# Refining a minibinder against an SCP2 domain-containing protein

The target is an SCP2 domain-containing protein from Moraxellaceae, possibly a single domain of it: MAKFLTQDWFTQVNDLTTKAGDLKLPPVIKNLSINLNVTGADGNVSASFYDGVIHQGAKDGALTTLSLDDETLRKVFLERDMGYAMQAFMEGKIRVEGDMGQLMSIQTATPSAEQTQLFKDILAITEI

The starting binder has 65 residues: MSEEERKDSENRRFFLLLRAADGFRGKSREEREAILRRFLRDVRAEHASPEEVRKARAFLQGHID

Structure prediction before any mutation:
């Protein structure tokens, strides 16, 4: 178990991602490049989603940047509470810079069985 | 409606909001008003509560300014 967004968490996510291998993602998903700037009580964390997987740190030249606090990210990512996400967006708690089409592609894409399993494995090692 | 269907509907309503907000970029006031009308029709079809519709309308109206 690793605490969400800590160095240990990112190390375990990377290990799981490597073990998963080919996720069989369509090009539209493989070509996404999204940075996350997460604010929290213990400081800011940078992450990115590119090549269809989560990375620690920002990617140079990402098409989209999301900025949100760690509570909002937990609700959306860990709890998958899309009602909370919608409200947070309307309140300005989720800020989107750049190409919003990147987000809409994630929202509408059907994950592969392999990507779904990777997400389940990530949740299983994630501490509150 | 099952829990899975309810969550899918919530996700589609959020997607509709993101699309509407993005669609405002570079548009005239008339075009933004048309986008808002289409959004409100679509989220109601996706079972948005009256309260959710009111909040989303107010949010998008603030971006027409």
């Amino acid at each position: 178990m690793a605490k969400f967004l800590t160095q240990d968490w990112f190390t375990q996510v990377n290990d799981l991602t490597t073990k998963a291998g080919d996720l069989k993602l369509p090009p539209v998903i493989k070509n996404l490049s999204i940075n996350l700037n997460v604010t929290g009580a213990d400081g800011n964390v940078s992450a990115s989603f590119y090549d269809g997987v989560i990375h620690q740190g920002a990617k140079d030249g990402a098409l989209t940047t999301l900025s949100l606090d760690d509570e909002t990210l937990r609700k959306v990512f860990l709890e998958r509470d899309m009602g909370y996400a919608m409200q947070a967006f309307m309140e300005g708690k989720i800020r989107v810079e750049g190409d919003m089409g990147q987000l809409m592609s994630i929202q509408t894409a059907t994950p592969s069985a392999e990507q779904t399993q990777l997400f389940k494995d990530i949740l299983a090692i994630t501490e509150i | 409606m099952s829990e899975e269907e309810r969550k899918d509907s919530e996700n589609r309503r959020f997607f509709l909001l993101l699309r509407a907000a993005d669609g405002f970029r570079g548009k005239s006031r008339e075009e933004r008003e048309a986008i808002l009308r289409r959004f409100l029709r679509d989220v109601r079809a996706e079972h948005a509560s009256p309260e959710e519709v009111r909040k989303a309308r107010a949010f998008l109206q603030g971006h027409i300014d």

The site is mostly helical and rich in methionine. Target residues Met86, Phe89, Met90, Met100 and Met104 form a nonpolar surface, accompanied by polar Gln87 and Gln107 and acidic Asp81, Glu91 and Asp99. The binder meets it mainly through helix 1, which carries Phe14, Phe15, Leu17 and Leu18, while helix 3 adds Phe59.

Every structure here is a model, so read each change in binding as computed, not measured. Each design is made from, and compared with, the best one so far, called the template. All swaps are in the binder, and residues numbered above 65 belong to the target.

## 1. Arg13Trp + Phe15Leu + Asp22Glu + Arg25Met

Arg13Trp + Phe15Leu + Asp22Glu + Arg25Met is predicted to destabilize the complex greatly. Trp13 reaches target Met90 as well as Met86, but Leu15 lacks the old ring's contact with Gln107. Met25 gives up arginine's hydrogen bond to the Gly98 backbone, and the longer Glu22 brings its negative charge near target Asp99. Repulsion and lost contacts may both contribute.

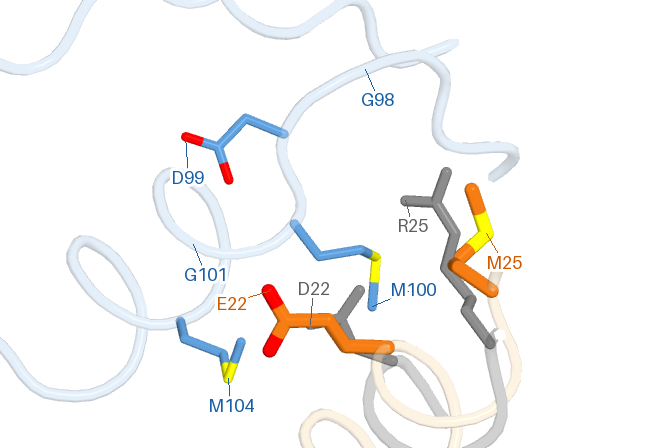
Asp22Glu and Arg25Met near target Gly98, Asp99 and Met100, with old side chains gray, new ones orange and target residues blue. Here and below, any dashes link polar atoms that lie close in one sampled model; a bond that most other predictions lack is treated as absent in the text.

## 2. Phe15Met

With Phe15Met alone, predicted affinity is essentially unchanged. Methionine lies against target Met104, Gln107 and Thr108 just as phenylalanine does, suggesting that this helix 1 position does not need an aromatic ring. The starting design remains the template.

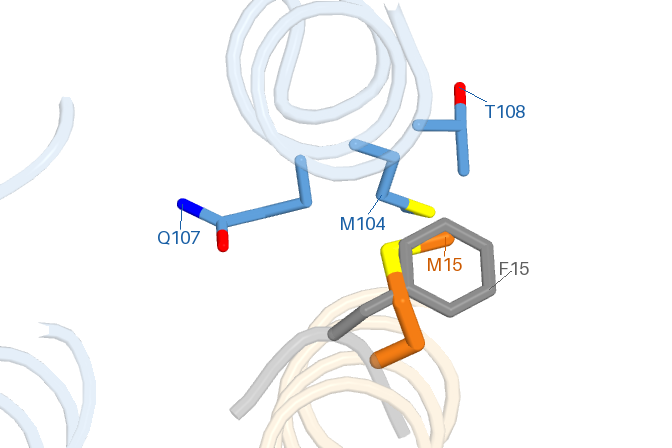
Phe15Met beside target Met104, Gln107 and Thr108.

## 3. Arg32Lys

Arg32Lys increases predicted affinity, and this design becomes the template. The swap keeps a positive charge in helix 2, where neither side chain makes a lasting contact with the target. Elsewhere, binder Phe15 trades target Thr108 for Leu103, and Asp22 leaves Met104. These shifts do not clearly explain the gain.

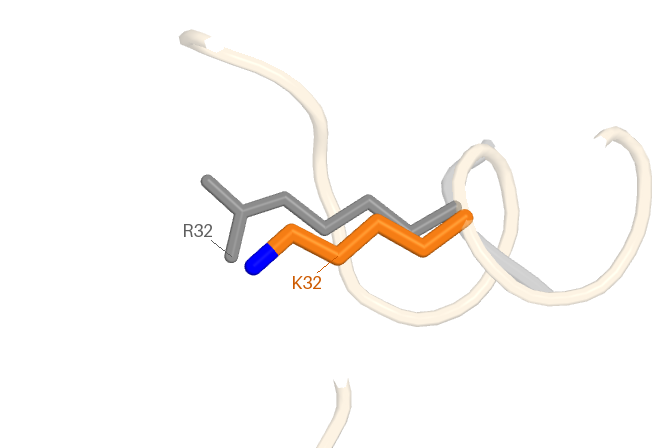
Arg32Lys, with no target residue near enough to draw.

## 4. Leu17Phe + Leu18Phe

After Leu17Phe + Leu18Phe, predicted affinity decreases sharply. In the template, Leu17 fits against target Met86, Phe89 and Met90, and Leu18 against Phe89 and Met100. The new design cannot be placed reliably on the target. Both swaps preserve nonpolar character, so the likely problem is the size or shape of one or both rings.

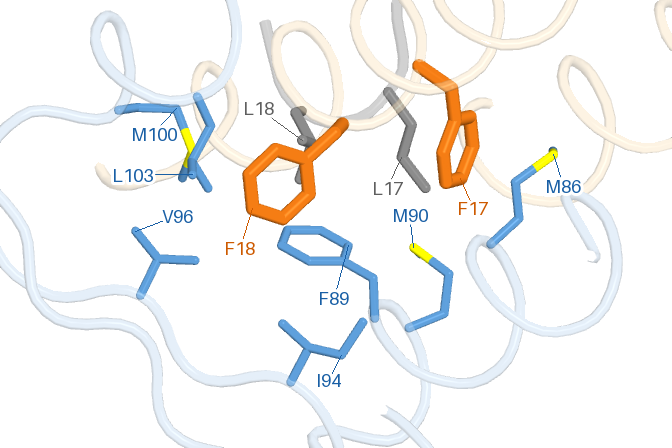
Leu17Phe and Leu18Phe among target Met86, Phe89, Met90 and Met100.

## 5. Arg13Gly + Phe14Lys + Arg25Glu + Glu52Leu

Together, Arg13Gly + Phe14Lys + Arg25Glu + Glu52Leu are predicted to destabilize the complex severely, leaving no dependable bound model. The template's Arg13 and Arg25 only graze the target, and Glu52 touches Met86, whereas Phe14 nestles against Ala85, Met86 and Phe89. Lysine would bring a charge into that nonpolar patch, and glycine may loosen helix 1, though neither effect is isolated.

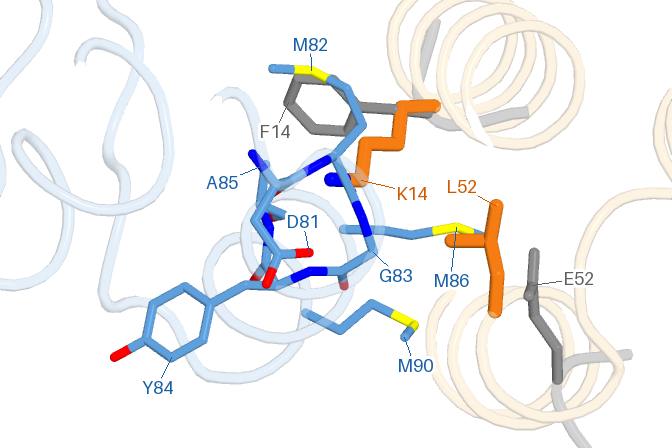
Phe14Lys and Glu52Leu, overlaid on the template, near target Met82, Ala85, Met86 and Met90.

## 6. Arg13Lys + Phe15His + Ala21Thr + Val43Phe

Arg13Lys + Phe15His + Ala21Thr + Val43Phe is predicted to stabilize the complex, and all four swaps enter the template. Lys13 settles against target Met86, which arginine only brushes, and Phe43 reaches the same methionine from helix 2, where valine makes no lasting contact. His15 keeps Met104 and exchanges Leu103 and Gln107 for Thr108, while Thr21 retains alanine's contact with Phe89.

Binder Leu18 also gains target Leu103 and Met104, and Phe14 gains Gln107, although Glu52 leaves Met86. Fuller coverage of the nonpolar surface plausibly helps, but the credit belongs to the set.

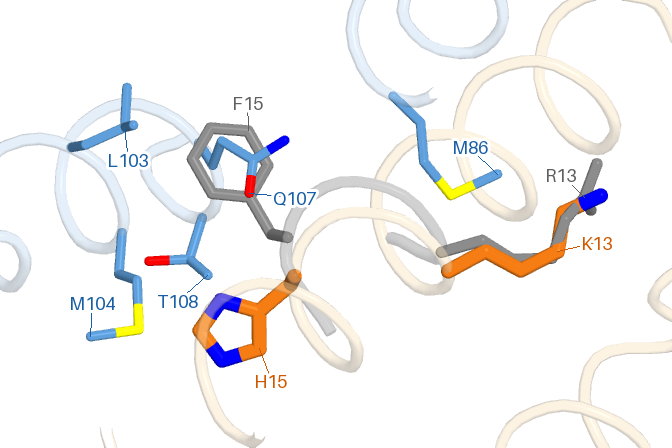
Phe15His and Arg13Lys with target Met86, Met104, Gln107 and Thr108.

## 7. Asn11Arg + Lys55Leu

Asn11Arg + Lys55Leu brings a large decrease in predicted affinity, and the binder's placement becomes uncertain. In the template, Asn11 touches target Met82, while Lys55 in helix 3 lies along Met90 and hydrogen-bonds to Gln87. A leucine side chain cannot make that bond, and arginine may fit poorly at position 11. Either could be costly.

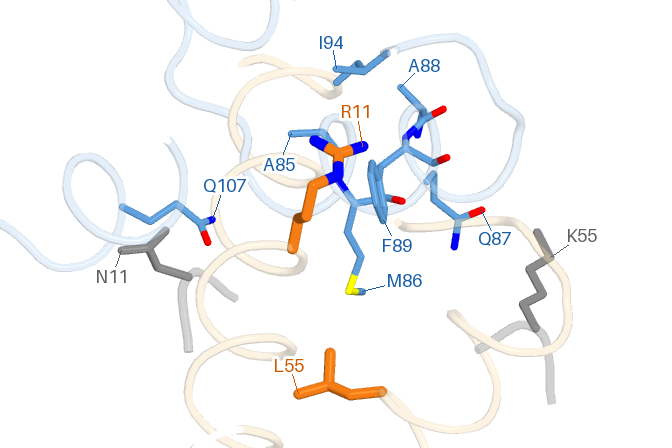
Asn11Arg and Lys55Leu, overlaid on the template, with target Met86, Gln87 and Gln107.

## 8. Lys13Leu + Phe14Gln

The pair Lys13Leu + Phe14Gln is predicted to destabilize the complex strongly, with no trustworthy bound arrangement. Both original residues touch target Met86, and Phe14 also meets Ala85, Phe89 and Gln107. A smaller, polar glutamine probably covers this patch poorly, although Leu13 may share the blame.

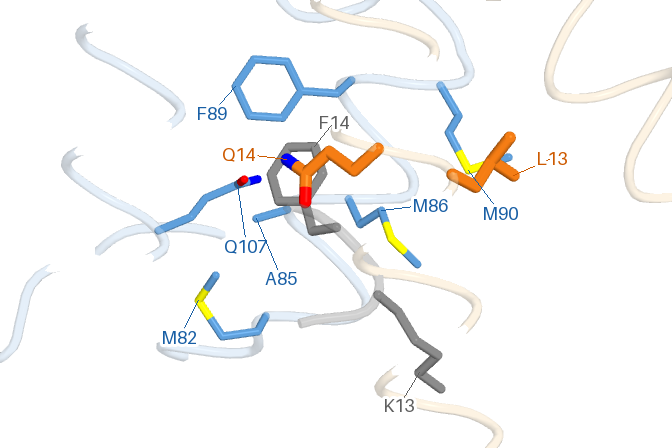
Phe14Gln and Lys13Leu near target Ala85, Met86, Phe89 and Gln107.

## 9. Asn11Gln + Asp22Arg

With Asn11Gln + Asp22Arg, predicted affinity increases, and both swaps are carried forward. Where Asn11 rests on target Met82, the longer Gln11 forms hydrogen bonds with Gln107, including to its backbone. Arg22 touches Met100 and Met104 as aspartate does, while binder His15 loses Met104. The new bonding may help, as may a positive charge in the neighborhood of target Asp99, though no salt bridge appears there.

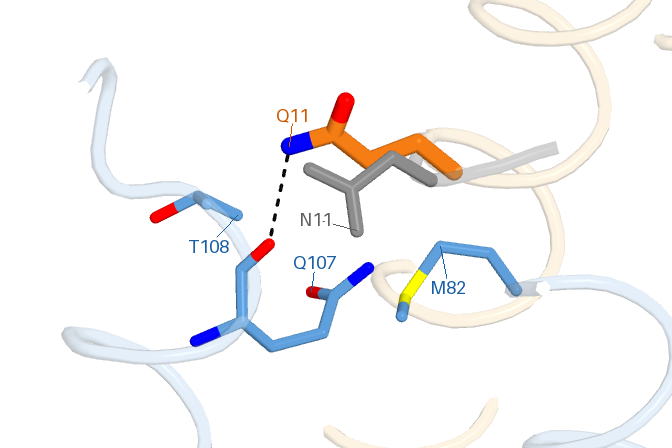
Asn11Gln beside target Met82, Gln107 and Thr108.

## 10. Glu10Gln + Ala56Phe

Glu10Gln + Ala56Phe decreases predicted affinity by a wide margin. Gln10 removes a negative charge near target Asp81, but it also loses the hydrogen bond to the Gly83 backbone and touches Met82 instead. In helix 3, Ala56 only skims Met90, whereas Phe56 presses on Met86 and Met90. Binder Leu17 and Phe43 both lose Met86, so the added ring may displace existing packing.

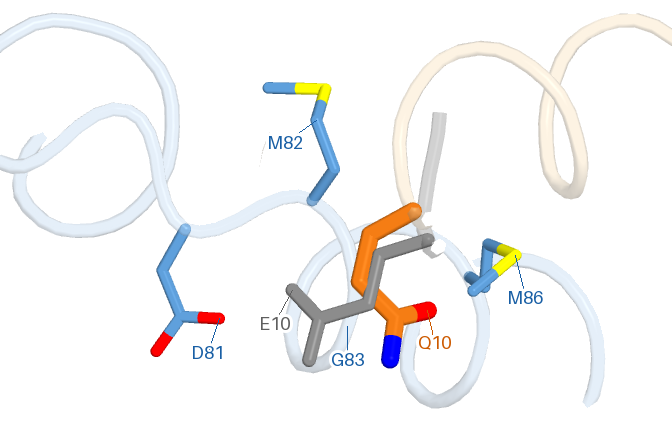
Glu10Gln near target Asp81, Met82 and Gly83.

## 11. Gln11Arg + Phe14Trp + Leu18Phe + Phe59Leu

The combination Gln11Arg + Phe14Trp + Leu18Phe + Phe59Leu is predicted to destabilize the complex greatly, and no reliable binding geometry emerges. The template's Phe14, Leu18 and Phe59 all touch target Phe89. Enlarging the first two and shrinking the third may spoil that fit, while replacing Gln11 puts its bonding to Gln107 at risk.

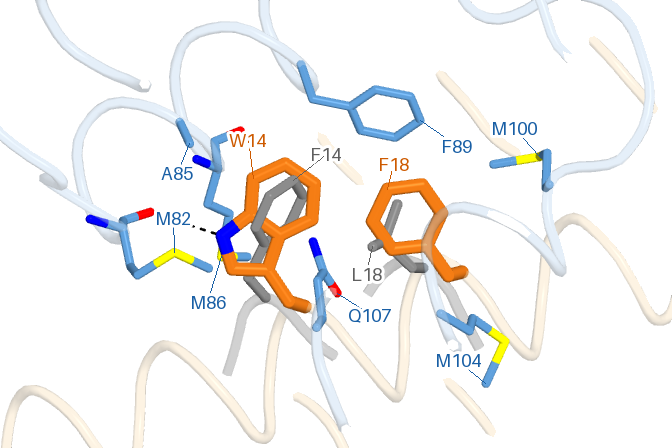
Phe14Trp and Leu18Phe among target Met86, Phe89, Met104 and Gln107.

## 12. Gln11Ser + Ala56Trp

For Gln11Ser + Ala56Trp, predicted affinity decreases steeply. Ser11 still bonds to the backbone of target Gln107 but keeps only part of glutamine's hydrogen bonding. Trp56 spreads over Met86, Gln87 and Met90, far beyond alanine's reach, and binder His15 gains Met104 and a bond to Gln107. However, Leu17 loses Met90 and Arg22 loses Met104. As in design 10, bulk at position 56 accompanies lost packing at Leu17, which the new contacts may not repay.

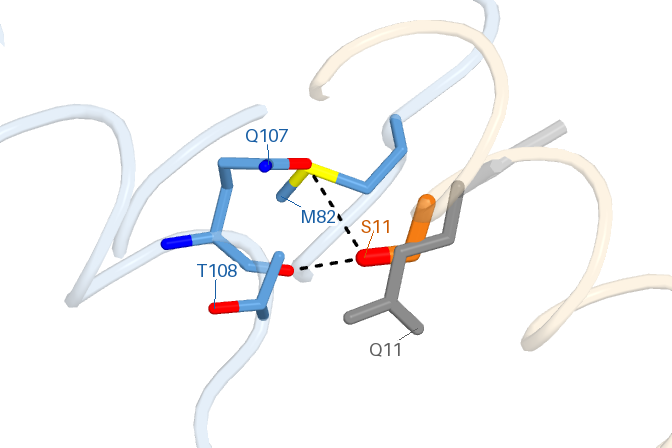
Gln11Ser beside target Met82, Gln107 and Thr108.

## 13. Gln11Glu + Phe14Tyr + Phe43Tyr + Ala56His

Gln11Glu + Phe14Tyr + Phe43Tyr + Ala56His is predicted to destabilize the complex severely, leaving the new contacts unresolved. Unlike glutamine, a charged glutamate side chain cannot donate a hydrogen bond to target Gln107. The tyrosines add hydroxyls to rings that lie on Met86, and histidine adds bulk near Met90. This much polarity may suit the methionine surface poorly.

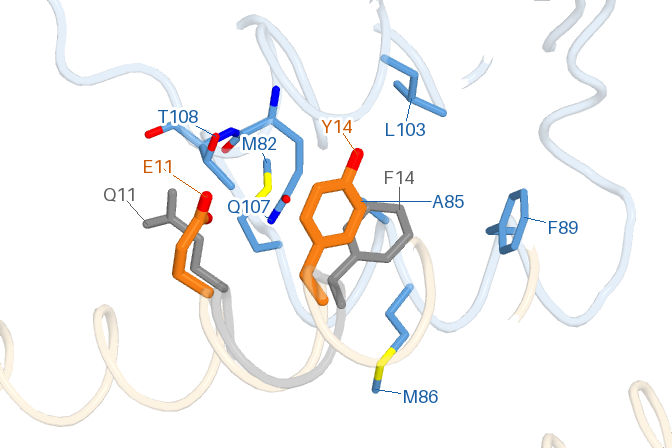
Phe14Tyr and Gln11Glu, overlaid on the template, near target Met86, Phe89 and Gln107.

## 14. Phe14Trp + Leu17Pro

With Phe14Trp + Leu17Pro, predicted affinity decreases greatly, and the binder finds no well-defined position. Both original side chains sit against target Met86 and Phe89. Tryptophan may be too large for that space, while proline lacks the backbone amide hydrogen that a helix uses and could distort helix 1.

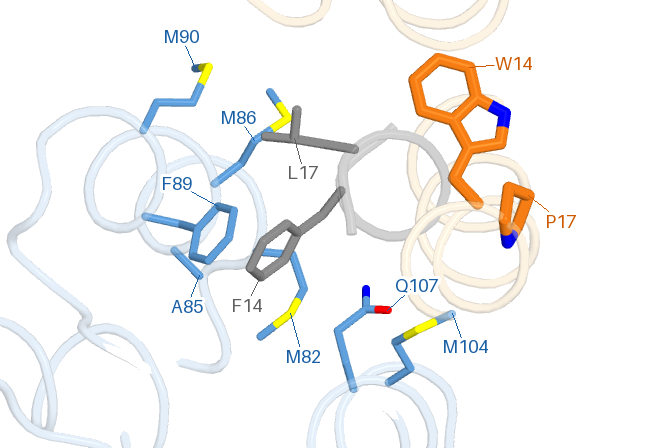
Phe14Trp and Leu17Pro, overlaid on the template, with target Met86, Phe89 and Met90.

## 15. Ser2Asp + Glu10Arg + Leu16Arg + Ala56Met

Ser2Asp + Glu10Arg + Leu16Arg + Ala56Met is predicted to destabilize the complex strongly, with no dependable model of the interface. Ser2 and Leu16 have no lasting target contacts in the template. Arg10 might seem a good partner for target Asp81, but it replaces the glutamate that bonds to Gly83, and Met56 again adds bulk near Met90. The cause cannot be narrowed to one swap.

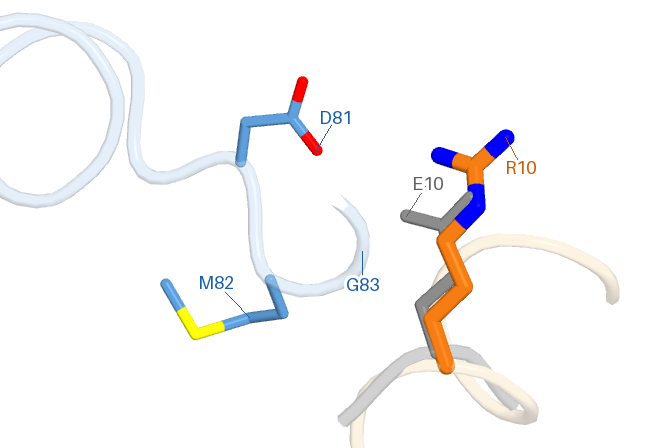
Glu10Arg near target Asp81, Met82 and Gly83.

## 16. Phe14Tyr + Ala56Gly

Phe14Tyr + Ala56Gly decreases predicted affinity. Tyr14 keeps phenylalanine's contacts, adds target Met82 and hydrogen-bonds to Gln107, while Gly56, like alanine, only grazes Met90. Elsewhere, binder Glu10 loses its bond to Gly83, Leu17 loses Met86 and Arg19 loses Met104. The hydroxyl may nudge helix 1 out of place, or glycine may weaken helix 3.

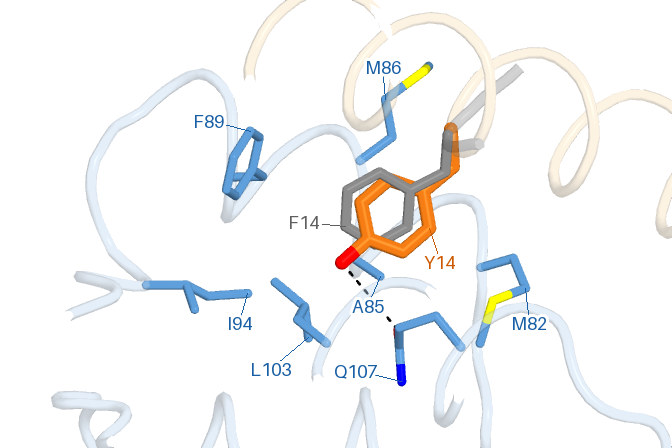
Phe14Tyr among target Met82, Ala85, Met86, Phe89 and Gln107.

## 17. Phe59Tyr

Phe59Tyr leaves predicted affinity about level, so the template stays. Either ring reaches from helix 3 to target Phe89 and Met90. The hydroxyl appears to be tolerated without adding a useful interaction.

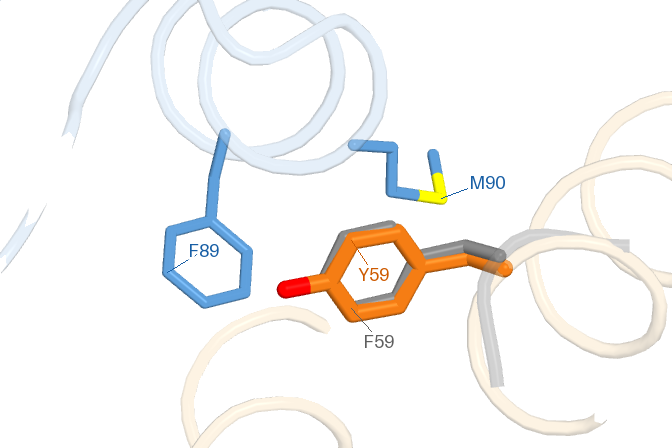
Phe59Tyr beside target Phe89 and Met90.

## The resulting binder

The best overall is design 9: MSEEERKDSEQRKFHLLLRATRGFRGKSREEKEAILRRFLRDFRAEHASPEEVRKARAFLQGHID

It carries Asn11Gln + Arg13Lys + Phe15His + Ala21Thr + Asp22Arg + Arg32Lys + Val43Phe. Its predicted affinity is far above that of the starting binder, and its interface is modeled with confidence.

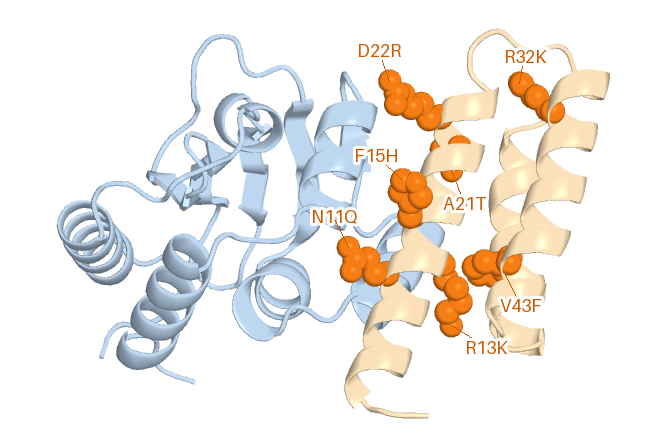
The whole final complex, with the target pale blue, the binder pale orange and side chains that differ from the start as orange spheres.

## What this target wants from a binder

The predictions favor a closely fitted nonpolar core: binder Phe14, Leu17 and Leu18 around target Phe89 and the neighboring methionines, supported by phenylalanine or tyrosine at position 59. Lys13 and Phe43 add coverage of target Met86, though their benefit is seen only together with His15 and Thr21. Position 15 is more permissive, accepting methionine in place of phenylalanine.

Around that core, the favored design uses polar side chains with specific target partners. Glu10 bonds to the Gly83 backbone despite nearby Asp81, Gln11 bonds to Gln107, and Lys55 bonds to Gln87 and forms a salt bridge with Glu91. Arg22, against Met100 and Met104, is favored in company with Gln11, and Lys32 is favored for reasons the contacts do not reveal.

The predictions disfavor designs that make position 14 larger or more polar, put rings at 17 and 18 or proline at 17, add bulk at Ala56, or replace Glu10 or Lys55. These warnings all come from combined swaps, so they are best supported where the pattern repeats, at Phe14 and Ala56. On this surface, weigh each added contact against the packing it may displace.